# Redesigning a minibinder for a winged helix-turn-helix regulator

Our target was a winged helix-turn-helix transcriptional regulator from a Solirubrobacterales bacterium.

The target sequence: MLYRSVKYKHNSLDAVLAALADPTRRAIAERLTQGPASVSELAEPFQVTLPAIVKQLAVLEHAGLVEHQKDGRVRYFTLIPEPLESVADWLERYGNFWRERFDGLHHYLRSEHETSP

The starting minibinder: SGEEEERVVENIFELLDEGGALAAIVLFAKLQRAAREAEDLDLMYRKFKRLYDAARRMARESAGDPERQKYLRMFANILAGAMRVVERRKAQ

Every complex described here was modelled, and every binding outcome is a prediction rather than a measurement.

## 1. I25->F + I78->S

We began with I25->F + I78->S, which was predicted to destabilize the complex severely. The binder's I25, on helix 2, had rested against the target's A29 and L84, while I78, on helix 4, met the target's T33. The variant could not be placed reliably, so we had no new contacts to read. The ring may have fitted poorly, or serine may have offered too little nonpolar surface. The starting design remained the incumbent.

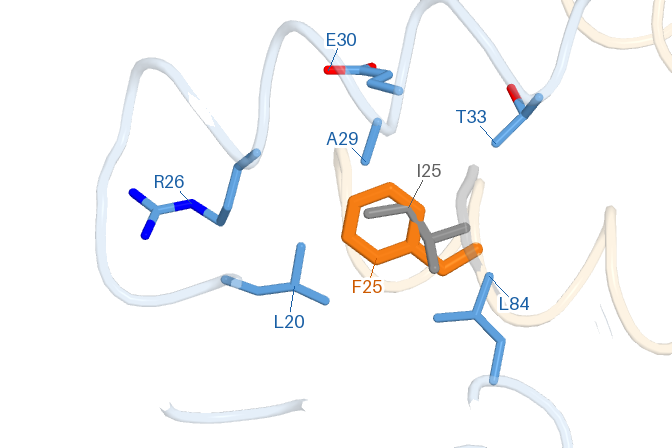
The replacement I25->F near the target's A29, T33 and L84, with the old side chain gray, the new one orange and target residues blue. These views use one predicted model apiece and draw its polar contacts as dashes; some don't hold up in repeat predictions, and the text doesn't count them.

## 2. L15->I + I25->Y + K47->V

This combination was expected to hurt, and it was dropped. On helix 1, the binder's L15 had nestled among the target's F97, W98, R101 and F102. On helix 3, its K47 had hydrogen-bonded to the target backbone at Y108, L109 and S111, which a valine side chain cannot do. Again the binding geometry was uncertain. An aromatic ring at binder position 25 was a recurring suspect, but never the only one.

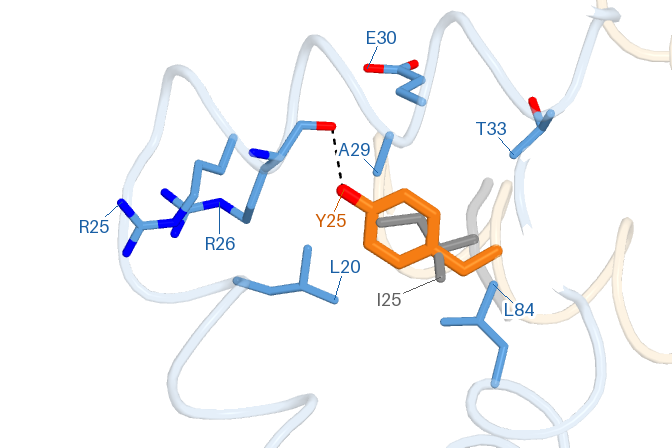
I25->Y, shown with the target's L20, R26, A29 and L84.

## 3. V26->I + K47->H

With V26->I + K47->H, the design was expected to be a weaker binder, and the incumbent stayed. The binder's V26 had sat against the target's A88, W98 and F102, where an extra carbon might be awkward. Histidine is shorter than lysine and mostly uncharged, so it may have missed the backbone that K47 reached. Without a dependable model of the complex, both ideas remained conjecture.

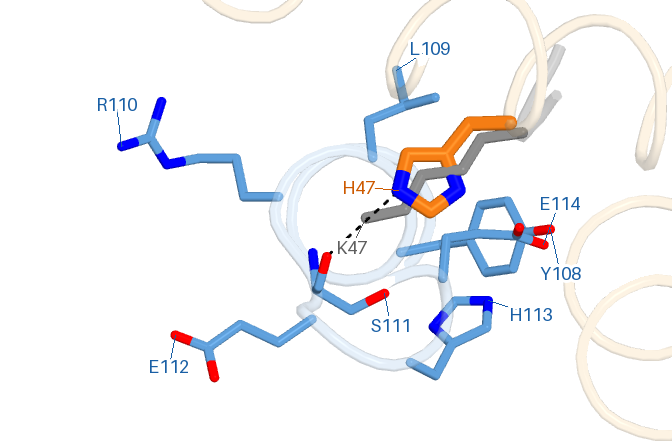
K47->H beside the target stretch from Y108 to E114.

## 4. E18->Y + L43->R + M74->I

Here the modelled interface improved greatly, and the variant became the incumbent. At the end of binder helix 1, E18 had touched the target's F97; Y18 reached W98 as well, and a ring plausibly suits those aromatic neighbors better than a carboxylate. Binder position 43 shifted from the target's E114 to E112, bringing a positive charge to an acidic tail. I74 only grazed the target's E30 and Q34, where methionine had made fuller contact.

Meanwhile, the binder's L22 lost the target's W98, and K47 lost its hydrogen bonds to L109 and S111. The tyrosine offered an appealing explanation for the gain, but no replacement here was tested alone.

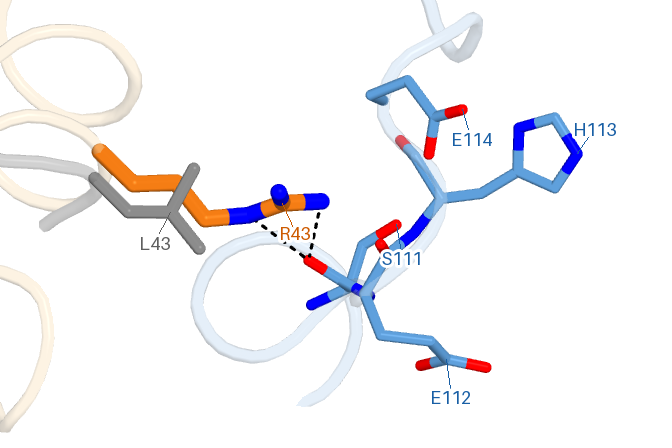
L43->R alongside the target's S111, E112, H113 and E114.

## 5. A34->Y

A34->Y was predicted to stabilize the complex, and it was carried forward. The alanine on binder helix 2 had scarcely reached the target's L109. Tyrosine lay against both L109 and H106 and made a hydrogen bond to H106. Because this replacement came alone, we could credit it: a long side chain with a polar tip apparently made use of surface that alanine had left open.

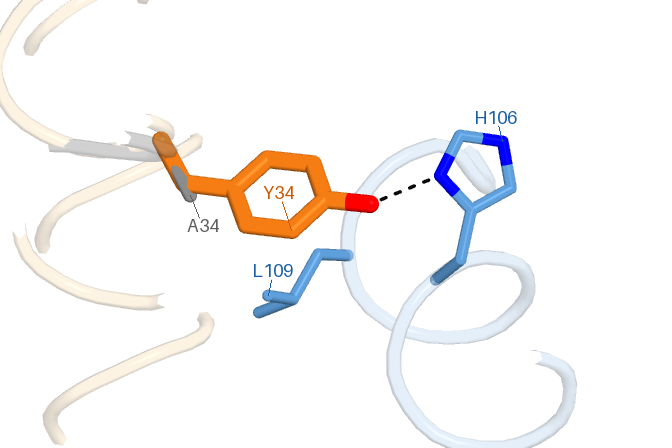
A34->Y with the target's H106 and L109.

## 6. F28->W + R84->F

The modelled interface deteriorated with this pair, so it was set aside. The binder's F28 had contacted the target's T33, L79, P81 and L84, and tryptophan kept these while adding I80. On helix 4, the binder's R84 had brushed the target's Q34, whereas phenylalanine found no lasting partner. Elsewhere, the binder's L22, I25 and L31 lost the target's L91, L20 and L105, respectively. Perhaps the larger ring gained locally while unsettling the rest of helix 2, although F84 could also have been responsible.

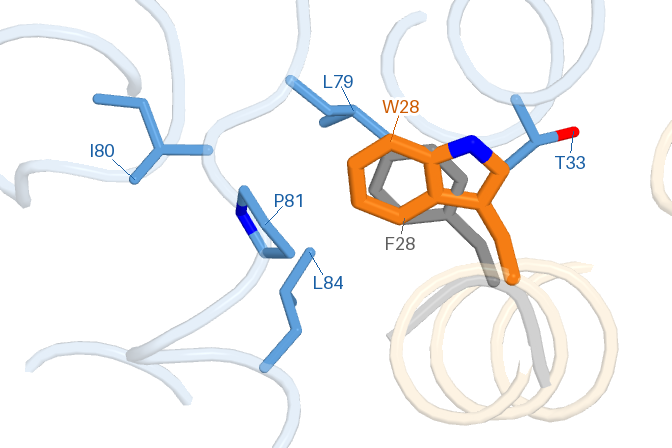
F28->W among the target's T33, L79, I80, P81 and L84.

## 7. E4->L + A23->E + I25->V

This step was expected to hurt badly, and nothing was kept. The binder's E4 had lain against the target's Y108, A23 against W98, and I25 against L20, A29 and L84. No trustworthy bound arrangement emerged. Glutamate may have forced bulk and charge into a tight spot beside W98. Binder position 25 had now fared poorly with larger and smaller residues, suggesting a close fit for isoleucine, though always alongside other replacements.

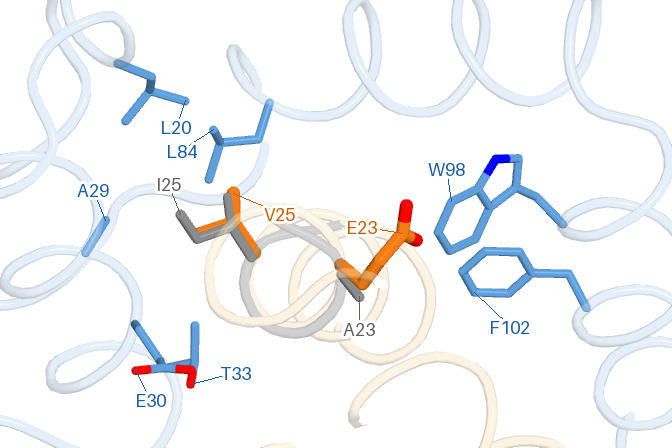
I25->V + A23->E, with target residues including L20, A29, L84, W98 and F102.

## 8. N11->Q + K70->R

The N11->Q + K70->R variant was expected to be a stronger binder and took over as the incumbent. Binder position 11 touched the target's R101 both before and after. On binder helix 4, K70 had lacked a consistent partner, but R70 formed a salt bridge with the target's E30. The backbone of the binder's A21 also gained a hydrogen bond to E30, while L31 lost the target's L105. Arginine's reach may have secured this acidic site, but we could not separate its effect from the glutamine's.

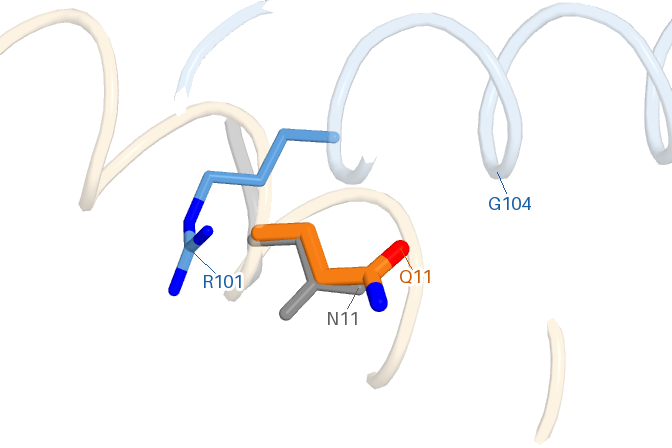
N11->Q next to the target's R101 and G104.

## 9. M44->E

M44->E was expected to make little difference, and the incumbent was retained. The methionine on binder helix 3 had leaned on the target's L109, which glutamate hardly reached. Next door, the binder's R43 gave up its contact and salt bridge with the target's E112 and hydrogen-bonded to the L109 backbone instead. The gains and losses may simply have balanced.

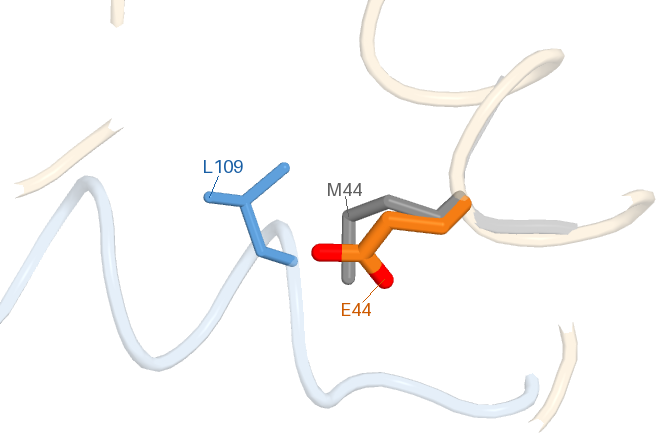
M44->E near the target's L109.

## 10. F48->L

With F48->L, the modelled interface was essentially no better or worse, so the replacement was not adopted. Leucine on binder helix 3 met the target's L109 just as phenylalanine had. The binder's L27 gained the target's F102, and both L31 and Y34 gained L105. Those additions brought no clear benefit, but position 48 evidently could do without a ring.

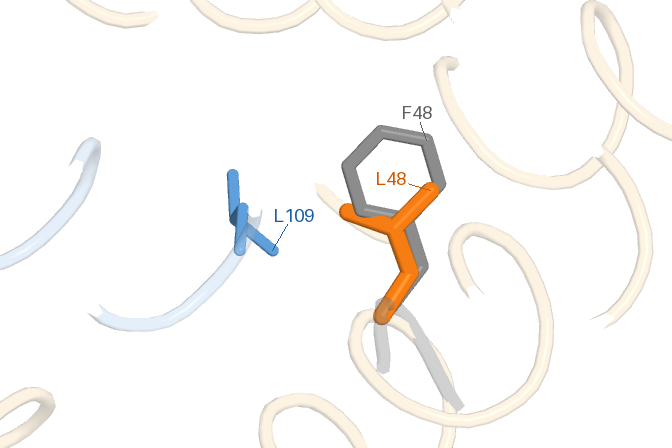
F48->L facing the target's L109.

## 11. R36->V + R50->W

These replacements were predicted to destabilize the complex sharply and were discarded. On binder helix 2, R36 had formed salt bridges with the target's E82 and E85; valine made no sustained contact. On helix 3, R50 had paired with the target's E114; tryptophan touched E114 and S116 but could not pair charges. The binder's A29 and R33 also lost contact with E85, and R43 lost its salt bridge to E112. Stripping positive charge from beside these acidic patches was the likely cost, though we could not apportion it.

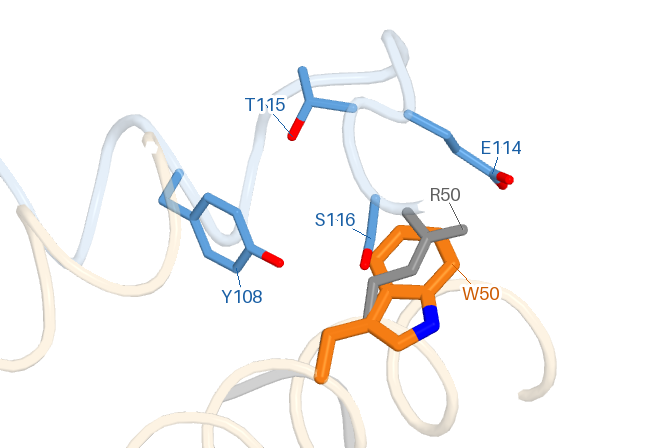
R50->W with the target's Y108, E114, T115 and S116.

## 12. A23->G + M44->E + F48->L

This trio was expected to help, and it gave us a new incumbent. The binder's G23 drew back from the target's W98, which alanine had touched. E44 traded methionine's contact with the target's L109 for a salt bridge to R110, while L48 kept L109. The binder's V26, L27 and L31 gained the target's W98, F102 and L105, respectively. In exchange, Q11 lost contact with R101, L15 lost F97, and A21 lost its hydrogen bond to E30.

Remember that M44->E and F48->L had each been neutral alone. Glycine may have let helix 2 settle closer, or the replacements may have worked only together.

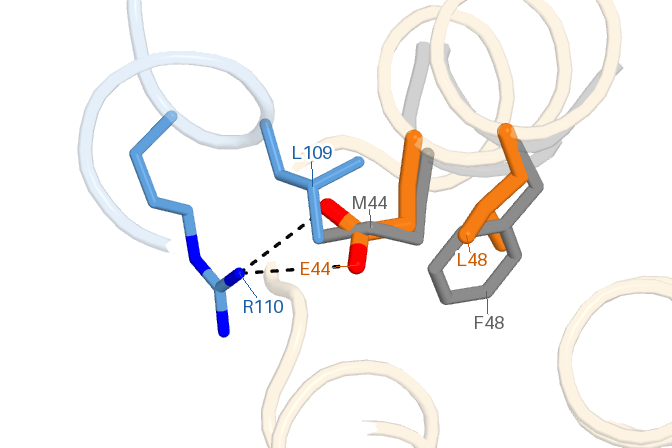
M44->E + F48->L beside the target's L109 and R110.

## 13. S1->Q + L22->Y + L31->F

The result was expected to be a much weaker binder, and the incumbent stood. The binder's S1 had skimmed the target's T115 and S116, while glutamine had no regular partner. On helix 2, Y22 left the target's L91 for L20 and R26, and F31 added L109 to leucine's contact with L105.

The binder's V26 lost the target's L91 and W98, L27 lost F102, and E4 came close to the like-charged E114. L15 and A21 recovered their interactions with F97 and E30, but to no avail. The bulkier rings may have disturbed the nonpolar center of the interface.

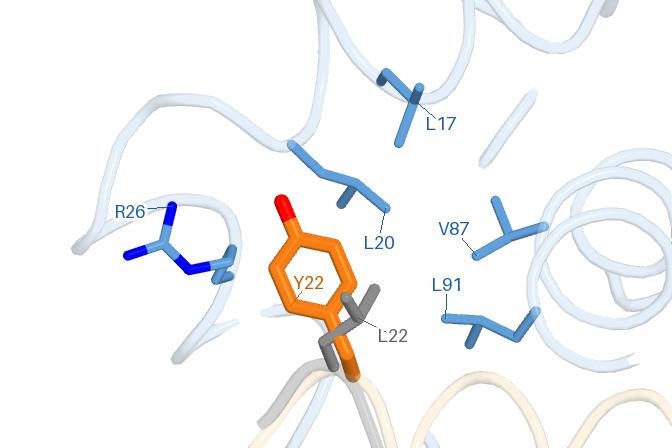
L22->Y amid the target's L17, L20, R26, V87 and L91.

## 14. Y34->N + R36->D + Y71->K

The modelled interface deteriorated here, and these replacements were left behind. The binder's Y34 had covered the target's L105, H106 and L109, with its backbone hydrogen-bonded to R110; asparagine offered only a hydrogen bond to H106. D36 lost arginine's salt bridges to the target's E82 and E85. Binder position 71 had no persistent contact either way.

The binder's R50 gained a hydrogen bond to the target's T115, but K47 lost S111 and E114, and R70 lost its bridge to E30. Both the missing ring and the reversed charge were plausible causes.

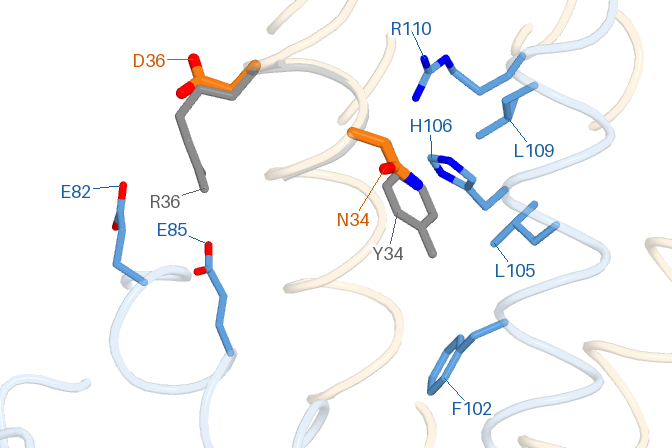
Y34->N + R36->D, with target residues including E82, E85, L105, H106 and L109.

## 15. F28->Y

F28->Y was predicted to leave the complex about as stable, and phenylalanine stayed. The binder's tyrosine kept the target's T33, L79 and P81 and added a hydrogen bond to the L79 backbone, but lost L84. The new polar interaction seemed to do no more than repay the lost nonpolar one.

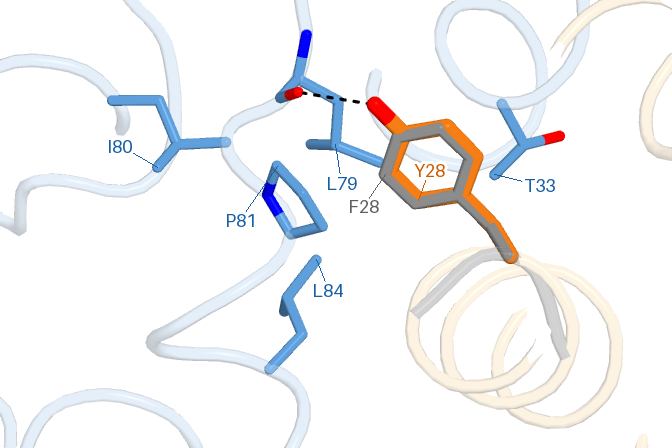
F28->Y against the target's T33, L79, P81 and L84.

## 16. E14->L + R50->E

E14->L + R50->E was expected to hurt and was not kept. On binder helix 1, E14 had made a salt bridge with the target's R101; leucine only skirted F97 and R101. Binder position 50 exchanged a hydrogen bond to the target's T115 backbone for bonds to Y108 and T115. The binder's Q11 gained a hydrogen bond to R101, while Y34 shifted from the target's L105 and H106 toward L109 and R110. The lost bridge, or added negative charge near the acidic tail, may have outweighed the new bonds.

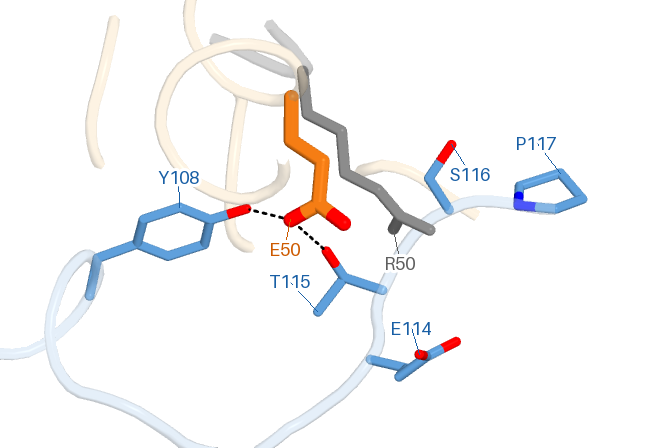
R50->E near the target's Y108, E114, T115 and S116.

## The design we ended with

The overall best came from step 12. It carried the replacements from steps 4, 5, 8 and 12, had a confidently modelled interface, and was expected to be a far stronger binder than the start.

Its sequence: SGEEEERVVEQIFELLDYGGALGAIVLFAKLQRYAREAEDLDREYRKLKRLYDAARRMARESAGDPERQRYLRIFANILAGAMRVVERRKAQ

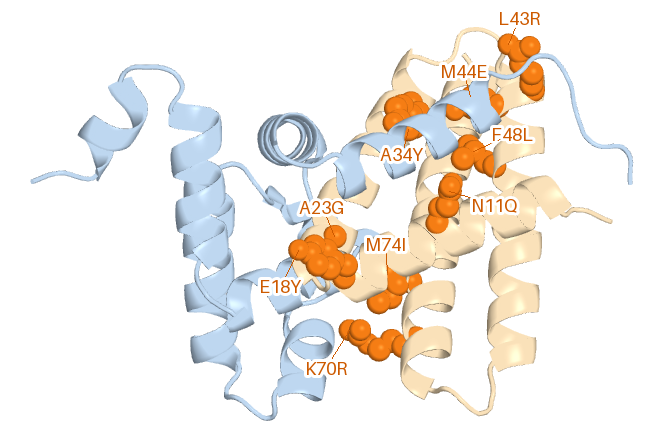
The whole final complex, with the target pale blue, the binder pale orange and side chains that differ from the start as orange spheres.

## What this target wanted

The predictions favored a closely fitted nonpolar center. The binder's L15, L22, I25, V26 and L27 covered the target's L84, L91, W98 and F102, with little or no side chain at binder position 23. Aromatic residues suited the margins: the binder's Y18 by the target's F97 and W98, F28 or Y28 by L79 and P81, and Y34 by H106 and L109. Only Y34 showed its benefit in isolation. Binder position 48 accepted leucine or phenylalanine against L109.

Around that center, the models favored complementary charges. The binder's R36 faced the target's E82 and E85, R70 faced E30, and E14 and E44 faced R101 and R110. K47 and R50 bonded to the backbone along the target's tail.

As for what to avoid, the evidence came from combined replacements and was therefore tentative. The predictions went against resizing the binder's I25, adding bulk at positions 22, 23, 26, 28 or 31, shrinking Y34, and removing the charges at 14, 36, 47 or 50. They favored extending into open surface while preserving the central fit and its surrounding charge pairs.